Mutating a nanobody against the DNA mimic protein DMP19

The target is a bacterial protein containing the C-terminal domain of the DNA mimic DMP19.

Target sequence: MNISNAAVDAVFAKYADKDVDIQSLNDFDRSVILSISAQGIIDSGGFITFFEGDIQEGVDYQWFVDAYRNIGMEQLATNFAEILSLFPEGTPQVDLDERQNHLLRFFDDESPEYINILGALENAFFDNNESVYAAAEAYIVAKS

Starting nanobody, the first working design, numbered sequentially: EVQLVESGGGLVQAGGSLRLSCVASGINANVNHMAWYRQPPGNERDWVATILLYGTYYADSVKGRFTVSRDNAKNTLYLQMNSLEPEDTATYYCWDFLRDIWGQGTLVTVSS

Backbone model:
């Protein structure tokens, strides 16, 4: 049990029962919400699951990289950016159907390089998930 | 401390539906960072669905059949399960992924 998650929880509570617009969040709150939310999904189903979601229009995937970096998880932020570079144009397709079709090609590609690269990069997220929660808490405490 | 209690499980025929609930209680209880998992008999826990402040995510095995939602006023997380199959038989758990707290589980049995 991580008894020091109270500050992170308070940030989430500010936006409970609201129609959250990620674009309208200040950089501080966005960093906390995006890093913890992405970590929760990645822990559950990896990056493939993370990219399959129907996320809000106008969300910039770079904001997830920035979120991990801002809370002090530099290696994870670097790995996140490298995973984004596996997509055409260096970022996942904005259109959900195009993005999901690209993800299917990861499995249809006769070259195992993409699967191996993704697996190696995402393992750090599984191995460091408790550190992400602690880093987000420390980030809030340091700013308060 | 926060406690999670699932309910709504039971016996249902294949093709049927059930709605599970997960109520969070205690000081500072909320359902802002929640997921559903299930543990089939004799197997490990498998992820089912996650609800974020800005979106929802589902395992491939339940997409189109299950819907996760919440009612923050009641501190309650829901899982609507439609078109149930025998393979959905499991104990269903809610998980607060920020606090790393699990409920006790509710058993769903789907008969053929």
């Amino acid at each position: 049990m991580n008894i020091s998650n109270a500050a992170v929880d308070a940030v989430f509570a500010k936006y409970a029962d609201k129609d959250v617009d990620i674009q309208s969040l200040n950089d501080f709150d966005r960093s906390v919400i995006l890093s913890i939310s992405a970590q929760g999904i990645i822990d559950s189903g990896g990056f493939i699951t993370f990219f399959e979601g129907d996320i809000q229009e106008g969300v910039d995937y770079q904001w997830f990289v920035d979120a991990y970096r801002n809370i002090g998880m530099e290696q994870l932020a670097t790995n996140f950016a490298e995973i984004l570079s596996l997509f055409p144009e260096g970022t996942p397709q904005v259109d959900l159907d195009e993005r999901q079709n690209h993800l299917l090609r990861f499995f249809d590609d006769e070259s195992p390089e993409y699967i191996n690269i993704l697996g190696a990069l995402e393992n750090a997220f599984f191995d460091n998930n408790e550190s992400v929660y602690a880093a987000a808490e420390a980030y809030i405490v340091a700013k308060s | 401390e926060v406690q999670l209690v699932e309910s709504g499980g039971g016996l249902v025929q294949a093709g049927g539906s059930l709605r599970l609930s997960c109520v969070a209680s205690g000081i500072n209880a909320n359902v802002n960072h929640m997921a559903w998992y299930r543990q089939p008999p004799g197997n490990e826990r498998d992820w089912v669905a996650t609800i974020l402040l800005y979106g929802t995510y589902y395992a491939d095995s339940v997409k189109g059949r299950f819907t996760v939602s919440r009612d923050n006023a009641k501190n309650t997380l829901y899982l609507q399960m439609n078109s149930l199959e025998p393979e959905d038989t499991a104990t269903y758990y809610c998980w607060d992924f920020l606090r790393d707290i699990w409920g006790q589980g509710t058993l769903v049995t789907v008969s053929s």

All structures and binding outcomes here are computed predictions, untested by experiment.

In the binder's CDR2, L52 rests on target S37 and I41, and Y54 on target I22, I33, L34, S37 and I55. What is the call on L52K/Y54F: keep, cut or indifferent?

Result: Cut; predicted binding worsens greatly, and no reliable pose emerges. Burying lysine's charge against target I41 may be costly, though the two mutations are not separated.

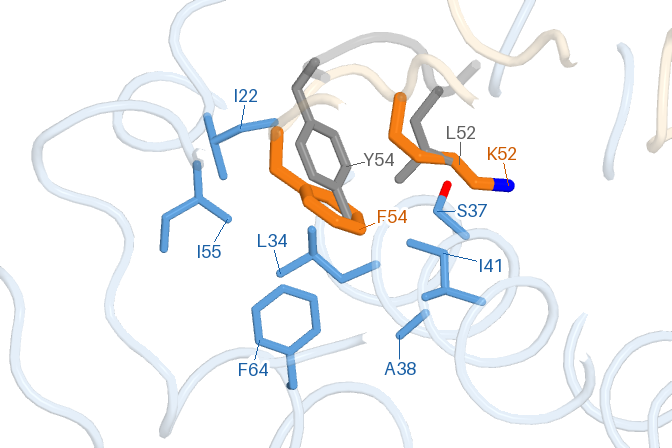
L52K/Y54F near target L34, S37, I41 and I55, with old side chains gray, new ones orange and target residues blue. Only one of the repeated predictions is pictured each time, with dashes for its possible hydrogen bonds; only those that persist from model to model count as bonds in the text.

Binder Y57, also in CDR2, lies against target I41, T49, F50 and G53, while L52 covers S37 and I41. Is L52A/Y57N harmful or helpful to the complex?

Result: Very harmful, the prediction says. A52 hardly reaches the target. N57 still meets target I41 and T49 and hydrogen-bonds to the T49 backbone, but leaves F50 and G53. Both smaller side chains probably give up useful nonpolar packing.

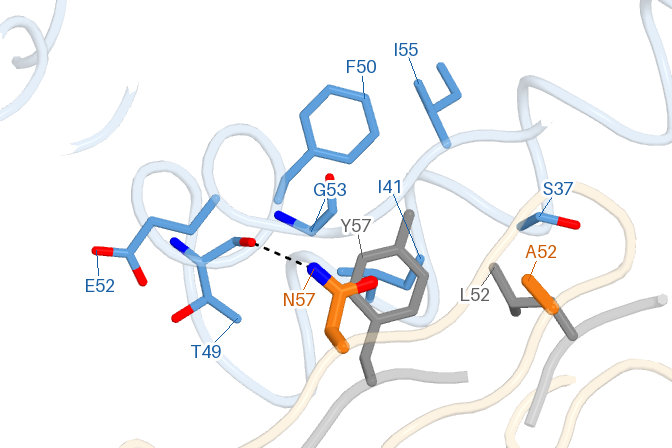
L52A/Y57N near target S37, I41, T49 and F50.

Binder H33, in CDR1, hydrogen-bonds to target D9 and touches F12, and Y54 sits among target isoleucines and a leucine. If I introduce H33V/Y54N, does binding go down?

Result: Yes, predicted binding drops sharply, with no trustworthy pose. Valine cannot make histidine's hydrogen bond, and asparagine is small and polar for its surroundings. Either could be responsible.

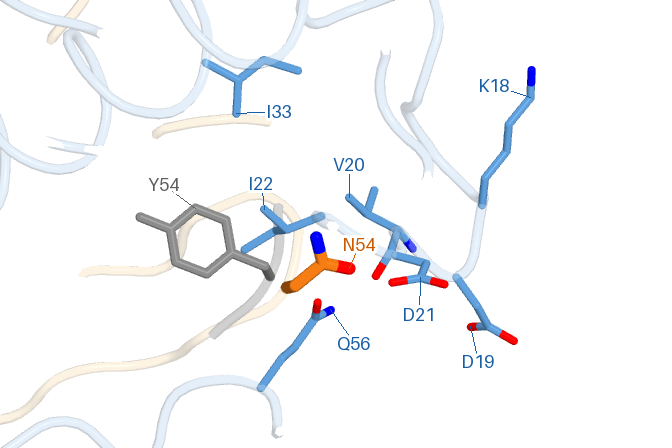
Y54N near target V20, I22 and I33, with the mutant laid onto the earlier design's pose.

Binder N30, in CDR1, also hydrogen-bonds to target D9. How would N30H/Y54H, changing it along with the tyrosine beside target I22 and L34, affect the interaction?

Result: It would weaken it, as modelled. The nanobody docks differently, with H54 on target T78, A81 and E82 and H30 lacking any consistent partner. A more polar ring may hold the original hydrophobic pocket poorly.

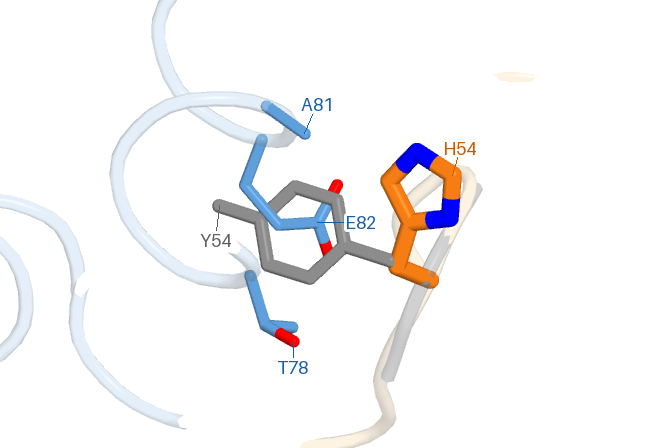
Y54H near target T78, A81 and E82, with the old binder laid onto the new pose.

Y54D changes only the binder tyrosine that packs against target I22, I33, L34, S37 and I55. Keep, cut or indifferent?

Result: Cut; computed binding is far worse, and no dependable pose is found. Here position 54 alone is responsible. Aspartate likely fails to fill the pocket and pays heavily for shedding water there.

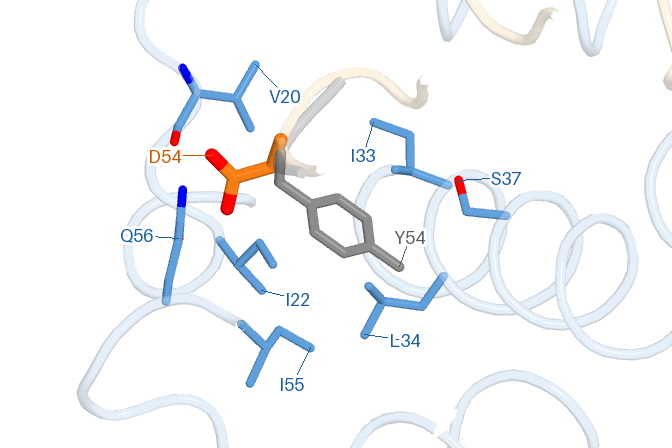
Y54D near target I22, I33, L34 and I55, with the mutant laid onto the earlier design's pose.

In CDR3, binder L98 touches target N5, V8 and D9, and its backbone hydrogen-bonds to N5. Is L98F harmful or helpful?

Result: It is predicted to be very harmful. F98 retains that packing and adds target I36, but its backbone bond disappears, as do the bonds from binder N30 and H33 to target D9. The rigid ring may crowd this site despite reaching further.

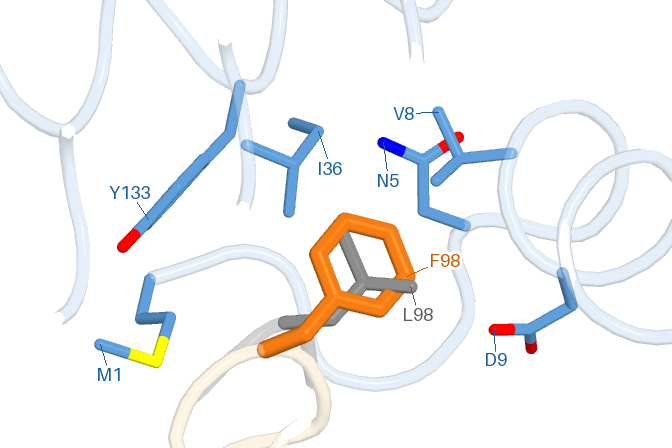
L98F near target N5, V8, D9 and I36.

Binder L53, in CDR2, leans on target F12 and I33, next to Y54 in its pocket. If I introduce L53G/Y54M, does binding go down?

Result: Yes, steeply in the prediction, which settles on no convincing pose. Glycine can loosen the loop, and methionine, though nonpolar, lacks a flat ring. The CDR2 tip may lose its shape.

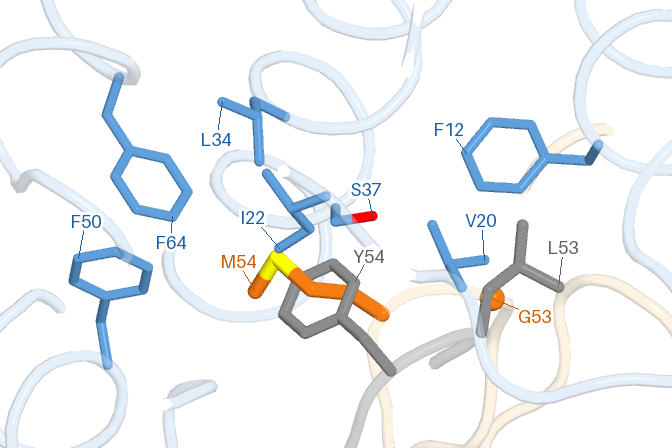
L53G/Y54M near target F12, I22, L34 and F64.

Binder F97, in CDR3, rests on target G40, and Y54 on the patch around target I22, L34 and I55. How would Y54F/F97G change the interaction?

Result: It would strengthen the modelled interaction, and this mutant becomes the working design. F54 stays in the pocket, reaches target F64 and forms a backbone hydrogen bond with target Q56. The G97 backbone bonds to target Y133. Binder H33 settles against target I36 and S37, while it and N30 lose their bonds to target D9, so those appear dispensable. Dropping the hydroxyl may suit the pocket and removing CDR3 bulk may ease the fit, but neither is tested alone. That Y54F is tolerated points to L52K as the earlier problem.

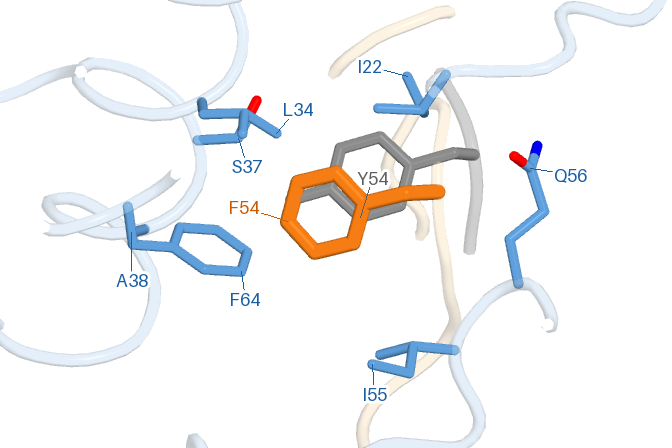
Y54F near target I22, L34, I55, Q56 and F64.

In CDR2, binder G55 only grazes target D54 and I55, while Y57 lies on the surface around target I41, F50 and G53. What is the call on G55I/Y57M?

Result: Cut; predicted binding is much worse, with no credible pose. A branched residue may distort a turn that needs glycine, or methionine may be a poor substitute for the ring.

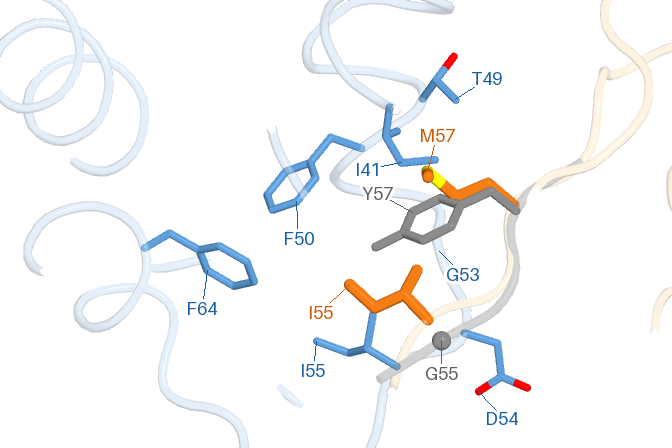
G55I/Y57M near target I41, F50, D54 and I55, with the mutant laid onto the earlier design's pose.

Binder T50, at the start of CDR2, touches only target I41. Is T50W harmful or helpful?

Result: Helpful in the model, and it joins the working design. W50 covers target G40 and I41 and hydrogen-bonds to the G40 backbone and to S44. Binder H33 also gains contact with target F12, and W47 with target S44. Glycine leaves the target helix exposed, which likely suits a broad ring carrying a hydrogen-bond donor.

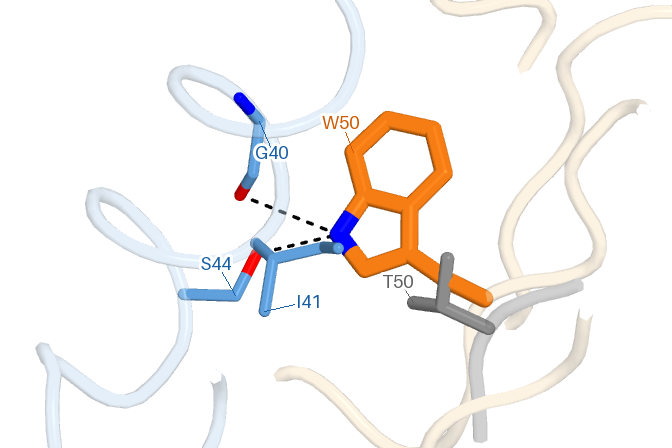
T50W near target G40, I41 and S44.

Binder L53 now contacts target F12, V20 and I33, and Y57 contacts target I41, F50 and G53. If I introduce L53F/Y57S, does binding go down?

Result: Yes, the computed drop is large. F53 extends to target Y15 and I22 and bonds to Q56 through its backbone, but S57 scarcely reaches the target. Losing the ring at 57 plausibly outweighs the added contacts.

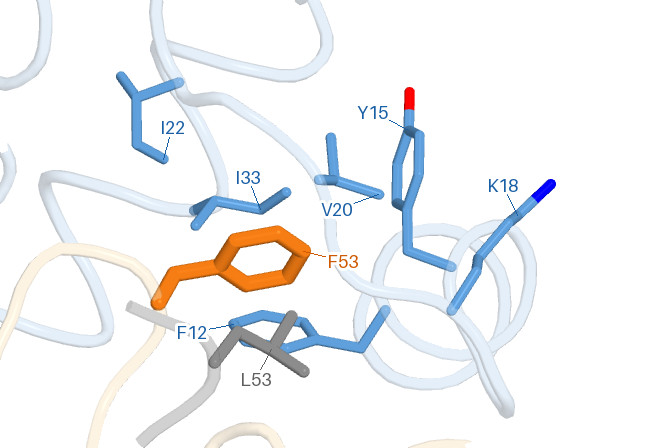
L53F near target F12, Y15, V20, I22 and I33.

Binder H33 sits against target F12, I36 and S37, and F54 occupies its pocket. Binder L98 touches target F12 and bonds through its backbone to N5. How would H33F/F54V/L98Q change the interaction?

Result: It would greatly weaken predicted binding, leaving no reliable pose. Valine probably underfills the pocket, but the added bulk at 33 or polarity at 98 could also matter.

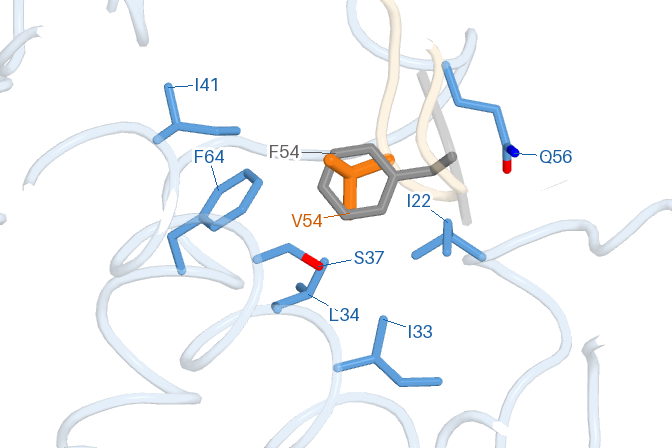
F54V near target I22, I33, L34 and F64.

Binder N32, in CDR1, touches target A16, and L53 touches target F12, V20 and I33. For N32I/L53S, is it keep, cut or indifferent?

Result: Indifferent; predicted binding is about flat, and the working design stays. I32 adds contact with target F12. S53 leaves F12 and I33, but stays on target V20 and forms a backbone hydrogen bond with it. Gains and losses may cancel, and a large side chain at 53 seems optional.

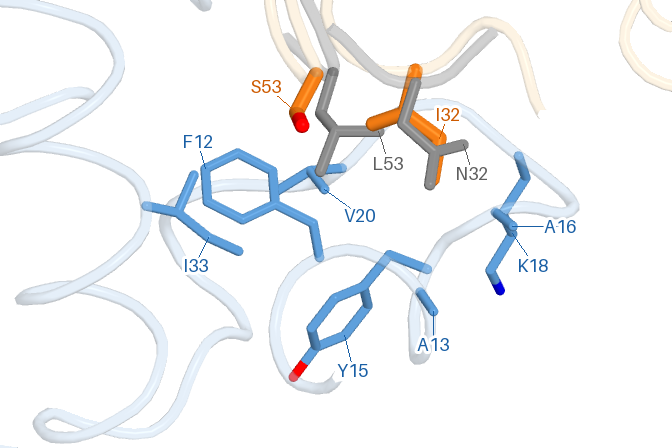
N32I/L53S near target F12, A16, V20 and I33.

Binder N32 meets target A16, the G97 backbone bonds to target Y133, and L98 engages target N5 and F12. Is N32F/G97I/L98N harmful or helpful?

Result: Very harmful, as computed. F32 adds target F12, I97 rests on G40 and N98 on F12 and I36, but both CDR3 backbone bonds are gone. The pose shifts and binder W50 loses its packing on target G40. Isoleucine may be competing with tryptophan for that space, though the mutations are not separated.

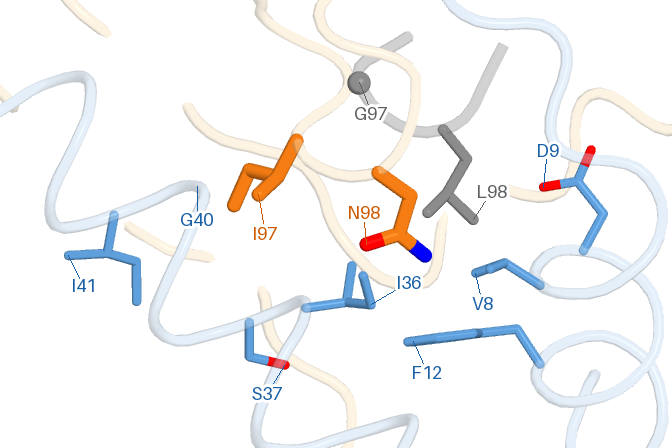
G97I/L98N near target F12, I36, G40 and I41.

Binder leucines L53 and L98 both touch target F12, with L53 also on V20 and I33. If I introduce L53A/L98D, does binding go down?

Result: Yes, predicted binding falls a long way. A53 holds only target V20, and D98 makes little contact. The pose shifts, breaking binder R99's salt bridge to target D9 and W50's bond to target S44. Since serine was tolerated at 53, the likelier cause is the new negative charge near target D9.

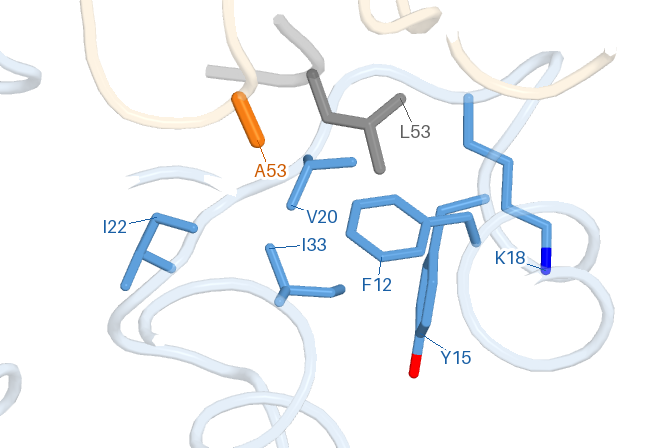
L53A near target F12, V20 and I33.

Binder D100, in CDR3, just brushes target M1 and N2, while L53 sits on target F12, V20 and I33. How would L53K/D100E change the interaction?

Result: The model says it would weaken it. K53 lies along target F12, Y15 and V20 and hydrogen-bonds to the Y15 backbone, while E100 remains peripheral. Lysine's charge may be unwelcome on this nonpolar patch, but the contacts do not clearly explain the loss.

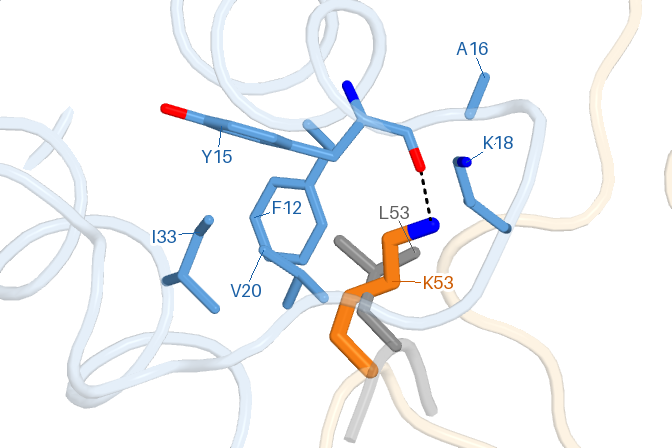
L53K near target F12, Y15, V20 and I33.

Binder L52 contacts target S37 and I41, L53 contacts F12, V20 and I33, and Y57 contacts I41, F50 and G53. What is the call on L52V/L53M/Y57F?

Result: Keep; predicted binding improves, and all three enter the working design. V52 preserves leucine's contacts, M53 adds target Y15, and F57 adds target T49 and I55. Binder F54 also reaches target F50. These nonpolar replacements probably fit together more closely, though none can be credited alone.

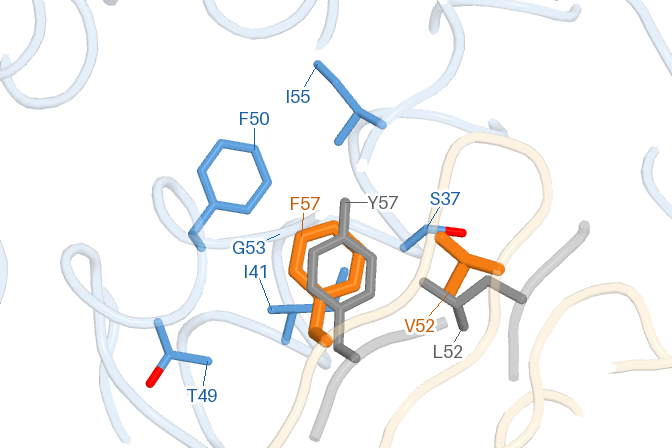
L52V/Y57F near target S37, I41, T49, F50 and I55.

The best design overall is this last mutant, carrying T50W/L52V/L53M/Y54F/Y57F/F97G. It has a confidently modelled interface and is predicted to bind far better than the start.

Final sequence: EVQLVESGGGLVQAGGSLRLSCVASGINANVNHMAWYRQPPGNERDWVAWIVMFGTFYADSVKGRFTVSRDNAKNTLYLQMNSLEPEDTATYYCWDGLRDIWGQGTLVTVSS

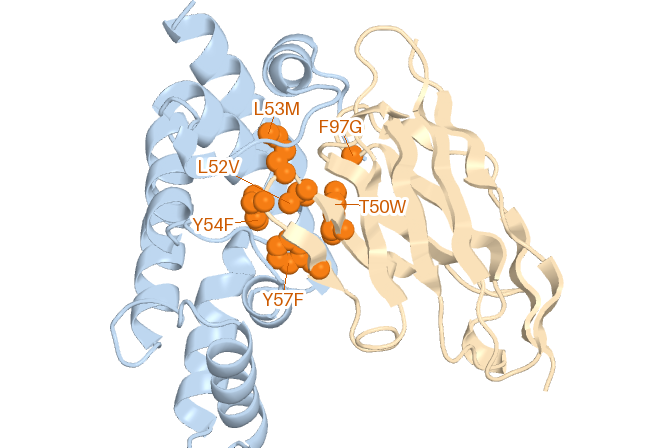
The final complex, with the target pale blue, the binder pale orange and side chains that differ from the start as orange spheres.

What does this target want from a binder? The predictions favor a largely nonpolar CDR2 set against the target helix bearing L34, S37, G40 and I41. They favor phenylalanine at binder 54, in the pocket formed by target I22, L34, I55 and F64, and another aromatic ring at 57, over target I41, T49 and F50. Tryptophan at 50, packing and hydrogen-bonding at target G40 and S44, is the one gain traced to a single mutation. Position 52 appears to suit valine or leucine. Position 53 is more forgiving, with methionine in the best design.

Around this core, the favored design has binder H33 and L98 against target F12 and a glycine at 97. It also keeps salt bridges from binder R99 to target D9 and from framework K63 to target E52. The predictions argue against aspartate at 54 and phenylalanine at 98, each tested alone. Less directly, they argue against charge at 52, 53 or 98, losing the ring at 54 or 57, and replacing binder H33 or G55. Extra contacts at one position do not by themselves promise better predicted binding.